Redesigning a minibinder for a bacterial helix-turn-helix protein

The target is a bacterial helix-turn-helix domain-containing protein.

Target sequence: MKYSLSEAAKATGKNKTTIQRSIKSGKISAGKGDGGSYEIDPSELHRVFPPTVAQRDAKHAKSNDTQQAKLASESSHIDRVVELEKELAVARERANGLEAQKDQMADTINDLRKRLDNAEGRVTALLSDDRPKRSLLSRVLGR

Starting binder: NIRILRRMIDNLIKMLEKLLEIKEKAEKAEKKGNKKKAEKLQKKMQKIMQSMQEIIEIAIELLDKL

All structures and binding effects here are computed predictions, not measurements.

Is L16M + K23Y + Q46R predicted to bind at least as well as the starting design? Result: yes, it roughly matches it. The edits alter both binder helices, but neither version docks reliably, so there are no contacts to compare. The starting design remains the current lead.

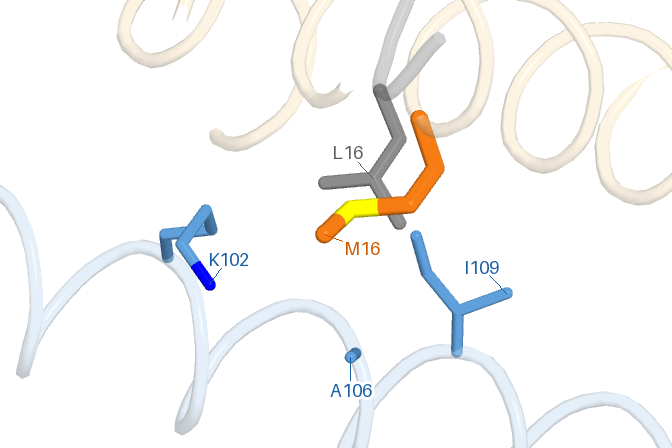
L16M near target K102, A106 and I109, with the old side chain gray, the new one orange and target residues blue. The close-ups each come from a single predicted structure, whose polar contacts are dashed; the text goes by what most predictions agree on, which may be fewer bonds.

Does R6K + M49L + L66M reduce affinity for the target? Result: yes, predicted affinity seems to decrease. These swaps are chemically conservative, and with the binder's placement still uncertain, contacts cannot explain the decline.

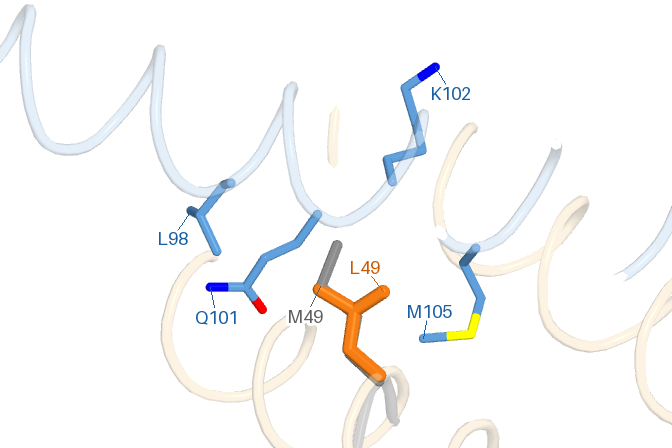
M49L near target L98, Q101, K102 and M105, with the old binder overlaid on the new pose.

What is the expected outcome of Q46A? Result: probably unchanged binding. Trimming this glutamine in the binder's second helix to alanine still yields no dependable docking, and the edit is dropped.

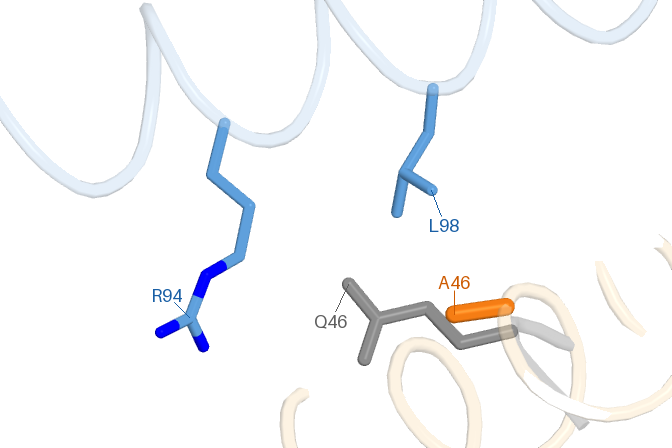
Q46A near target R94 and L98.

Would K35L make a stronger or weaker binder? Result: stronger, by prediction. The binder now takes up a defined position along a target helix, with the new leucine on its second helix resting against target E87 and L88. A nonpolar side chain plausibly suits L88 and the carbon stem of E87 better than lysine does. This candidate becomes the current lead.

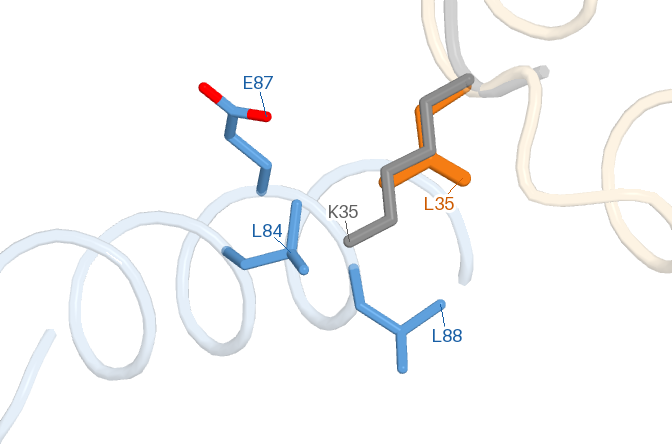
K35L near target L84, E87 and L88, with the old binder overlaid on the new pose.

How does Q42F alter recognition of the target? Result: predicted recognition worsens. Binder Q42 hydrogen-bonds to target R94 and the backbone of A91, and lies against R94 and L98. Phenylalanine keeps that packing and reaches A95, but forms neither bond. A bulky, wholly nonpolar ring may fit this partly polar spot poorly.

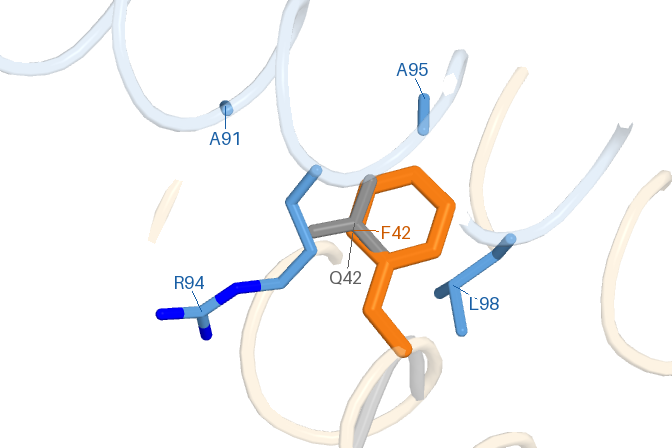
Q42F near target A91, R94, A95 and L98, with the old binder overlaid on the new pose.

Does K23L strengthen, weaken or preserve binding? Result: it strengthens it, by computed estimate. Both side chains lie against target E99 from the binder's first helix, and the only new contact is a potentially repulsive one between binder E27 and E99. The contacts do not explain the gain, though leucine may cover the glutamate's stem better. The edit joins the current lead.

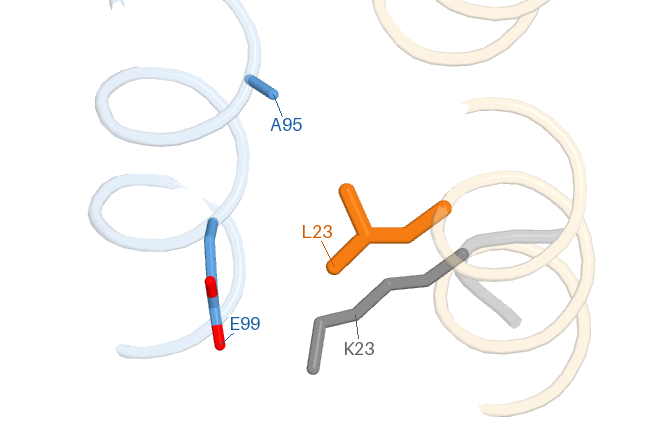
K23L near target A95 and E99.

Does I56L at least equal the current lead? Result: no, it is predicted to fall short. Binder I56, in the second helix, sits firmly against target I109, whereas leucine only grazes M105, T108, I109 and L112. The two residues are equal in size, so the position of the branch probably matters.

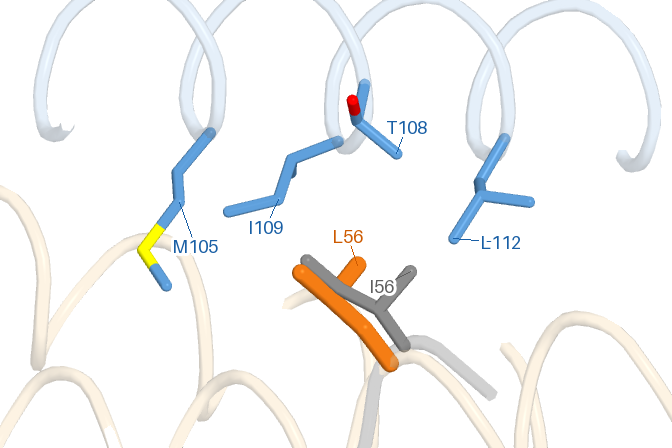
I56L near target M105, T108, I109 and L112.

Does I2M + I13E + Q42H reduce affinity? Result: no, predicted affinity seems to increase. Binder residue 13 trades a faint contact with target I109 for a salt bridge to R113, which binder D10 now pairs with too. Binder R6 loses its bridge to target D117 and approaches the like-charged R113, while the clash of charges between binder E27 and target E99 disappears.

At the binder's tip, M2 keeps target E120 and V123 and exchanges L116 for A119. Binder H42 lies against target R94, A95 and L98 without glutamine's hydrogen bonds, so those bonds appear dispensable. No edit can be credited alone, and all three enter the current lead.

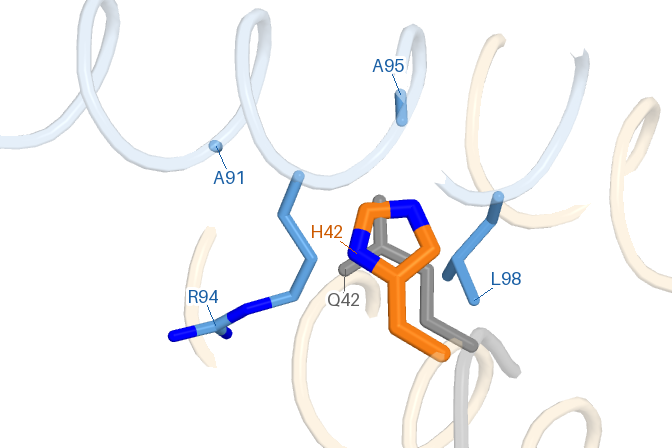
Q42H near target A91, R94, A95 and L98.

What is the expected outcome of L16I + L20T + A26E + E54K? Result: probably improved binding. In the binder's first helix, I16 extends leucine's contact with target A106 to M105 and I109, and T20 replaces nonpolar contact with target K102 by a hydrogen bond. Binder E26 just brushes target A91 and A95, and residue 54 has no lasting contact before or after.

Elsewhere, binder L23 gains target K102 and binder E30 gains L88 and R92, while binder H42 and Q46 loosen from A95 and L98 respectively. A closer fit of the first helix may underlie the gain. All four edits pass into the current lead.

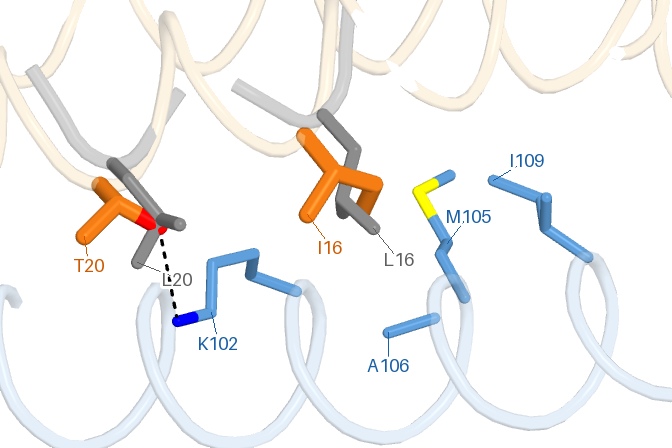
L16I + L20T near target K102, M105, A106 and I109.

Would D10N make a stronger or weaker binder? Result: neither, with comparable binding predicted. The salt bridge to target R113 becomes a hydrogen bond, so a neutral polar partner seems enough while binder E13 is present. The current lead keeps D10.

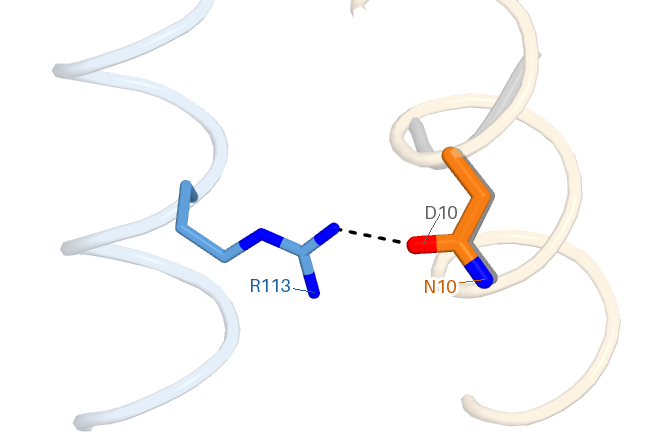
D10N near target R113.

How does E13Q alter recognition? Result: predicted recognition is about unchanged. The salt bridge to target R113 gives way to light contact with I109, N110 and R113. Binder R6 regains its bridge to target D117, which may compensate, and binder D10 is still available to R113. The current lead keeps E13.

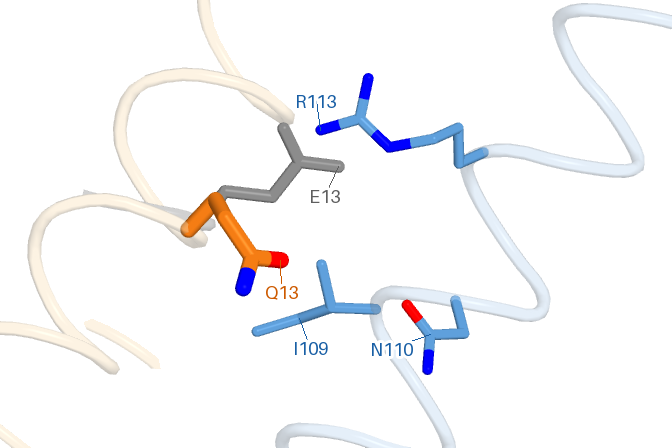
E13Q near target I109, N110 and R113.

Does M49N strengthen, weaken or preserve binding? Result: it preserves it, by computed estimate. From the binder's second helix, methionine spans target L98, Q101, K102 and M105. Asparagine packs against only M105 but hydrogen-bonds to Q101, and binder I16 picks up K102. These gains may offset the lost packing. The edit is not kept.

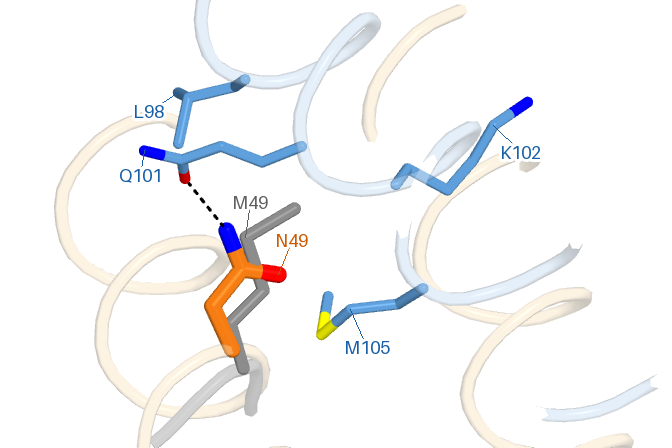
M49N near target L98, Q101, K102 and M105.

Does L66E at least equal the current lead? Result: yes, it is predicted to match it, and is set aside. The binder's terminal leucine only skims target A119 and R122, and glutamate holds no persistent contact, so little seems to depend on this loose end.

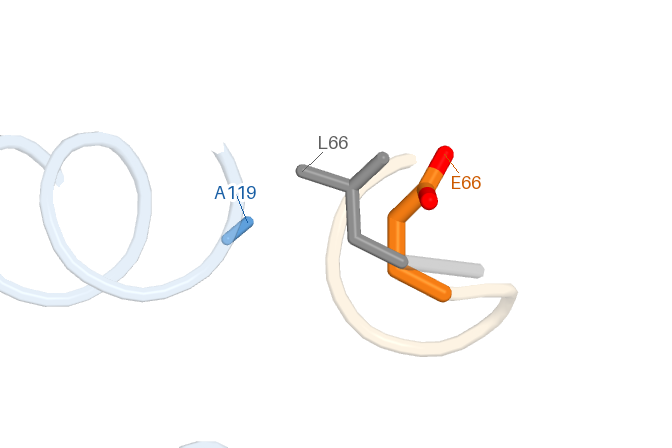
L66E near target A119.

Does L23Q + A59Q + L63K + L66V reduce affinity? Result: yes, predicted affinity drops sharply. Binder L63 had nestled against target L112, R115 and L116. Lysine gives that up and puts a positive charge beside R115, making it a plausible but unproven culprit. Binder Q23 adds hydrogen bonds to target E99 and K102, residue 59 still just brushes L112, and V66 drifts out of contact. The salt bridge from binder E30 to target R92 is also lost.

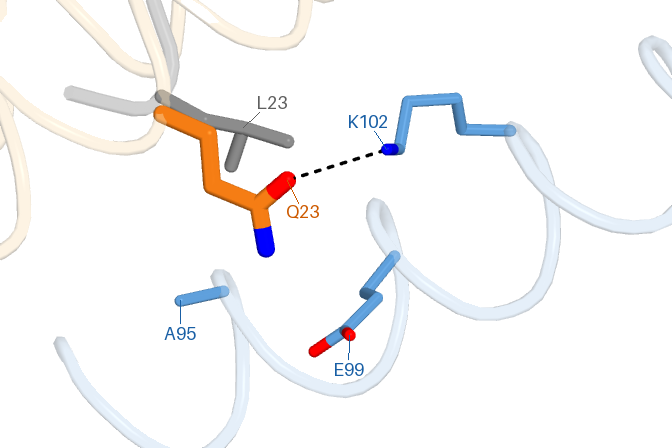
L23Q near target A95, E99 and K102.

What is the expected outcome of E13Y + H42Y + Q46N? Result: probably much diminished binding. The candidate no longer docks reliably. In the current lead, the edited residues pair with target R113, lie against A91, R94 and L98, and graze L98, respectively. Since E13Q is tolerated, lost charge alone seems insufficient, and the bulky tyrosines are suspects.

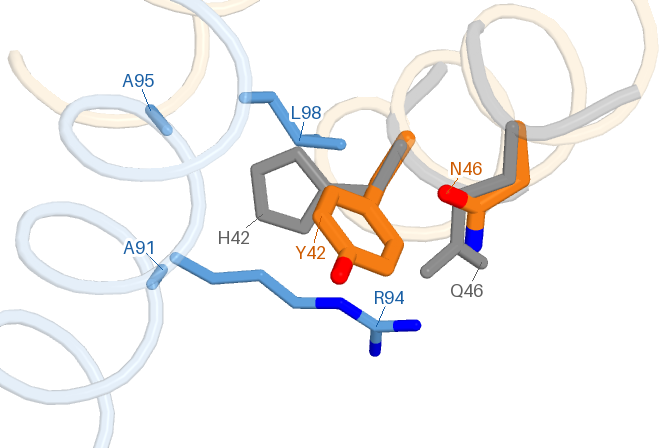
H42Y + Q46N near target A91, R94, A95 and L98, with the candidate overlaid on the earlier pose.

Would M52I make a stronger or weaker binder? Result: neither, by prediction. Both side chains rest on target M105 from the binder's second helix, suggesting that either nonpolar shape will do. A few added contacts elsewhere bring no clear benefit, so M52 stays.

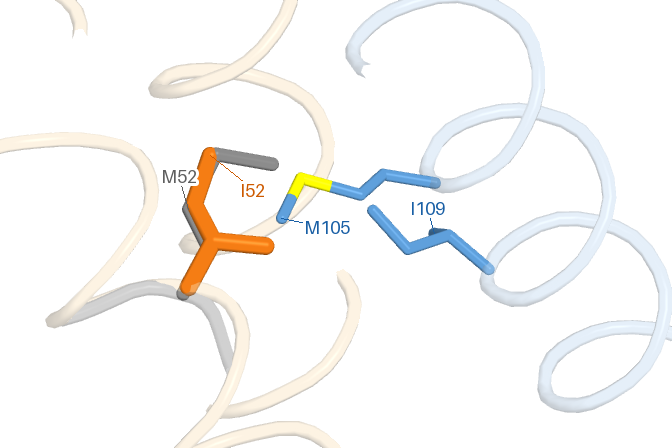
M52I near target M105 and I109.

How does M2Q + L12Y + E13D + Q53D alter recognition? Result: predicted recognition worsens greatly, and no trustworthy placement remains. The edits put a polar group against target A119, E120 and V123, a larger ring against I109, a shorter acid opposite R113 and a charge near M105. Each could disturb the fit, but their effects cannot be separated.

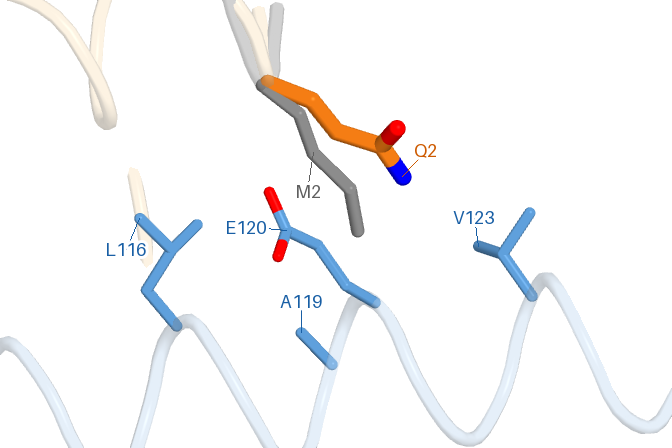
M2Q near target L116, A119, E120 and V123, with the candidate overlaid on the earlier pose.

Does E30A + M52L + L63T strengthen, weaken or preserve binding? Result: it weakens it, by computed estimate. Binder E30 had covered target L88, A91 and R92 and formed a salt bridge with R92, whereas alanine hardly reaches L88. Binder T63 keeps target L112 and R115 but misses L116, and L52 still meets M105. Shorter side chains toward both ends of the interface are the likely cost.

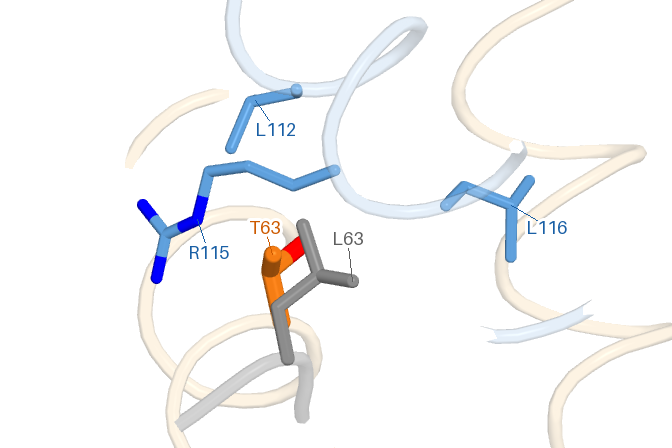
L63T near target L112, R115 and L116.

Does L5Y + E13K + I60V at least equal the current lead? Result: no, it is predicted to fall far short, with no credible docking. Tyrosine replaces a leucine that fits against target L116, lysine replaces an acid paired with R113, and valine shortens a side chain that only grazes L112 and R115. Repulsion from R113 and crowding at L116 are both plausible causes.

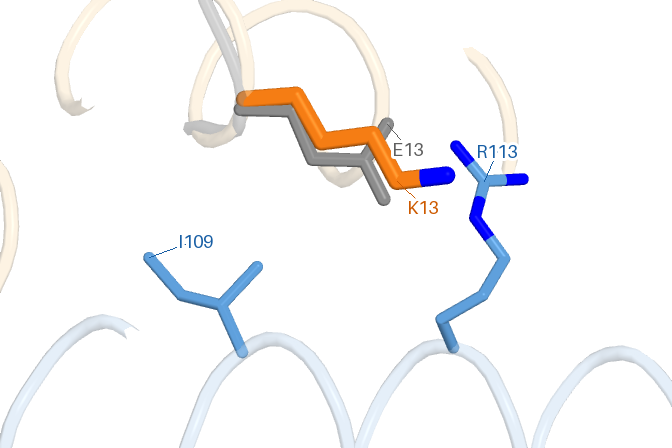
E13K near target I109 and R113, with the candidate overlaid on the earlier pose.

The best design overall carries I2M + I13E + L16I + L20T + K23L + A26E + K35L + Q42H + E54K. It is predicted to bind far better than the start, with a confidently modelled interface.

Final binder: NMRILRRMIDNLEKMIEKLTEILEKEEKAEKKGNLKKAEKLHKKMQKIMQSMQKIIEIAIELLDKL

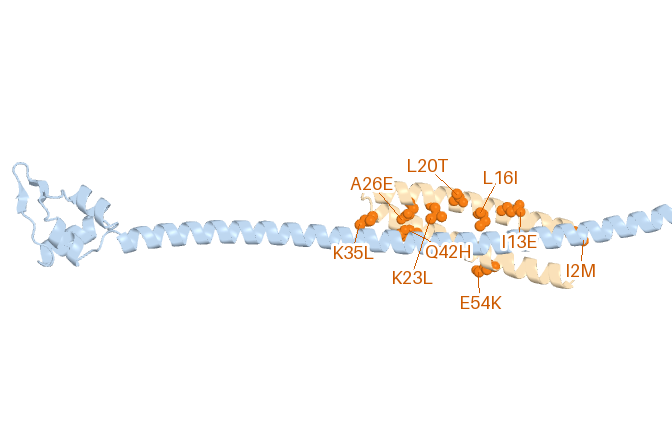
The final complex, with the target pale blue, the binder pale orange and side chains that differ from the start as orange spheres.

The predictions favor two binder helices laying mostly nonpolar side chains along the target helix from E87 to V123. Single edits support leucine at binder 35 against target E87 and L88, leucine at 23 against E99, and isoleucine at 56 against I109. Binder L12, I16 and M52 add cover around target M105 and I109, as L5, I9 and L63 do around L112 and L116, though their individual importance is less certain.

The target's basic residues are best modelled with acidic or polar partners: binder E30 for R92, T20 for K102, D10 and E13 for R113, and D64 for R115. Either acid at R113 can become its amide alone, and binder 49, 52 and 66 also tolerate some change. The predictions argue against phenylalanine at 42 and leucine at 56. More tentatively, since the evidence comes from combined edits, they discourage lysine facing target R113 or R115, tyrosines crowded into the interface, and shorter side chains at binder 30 and 63.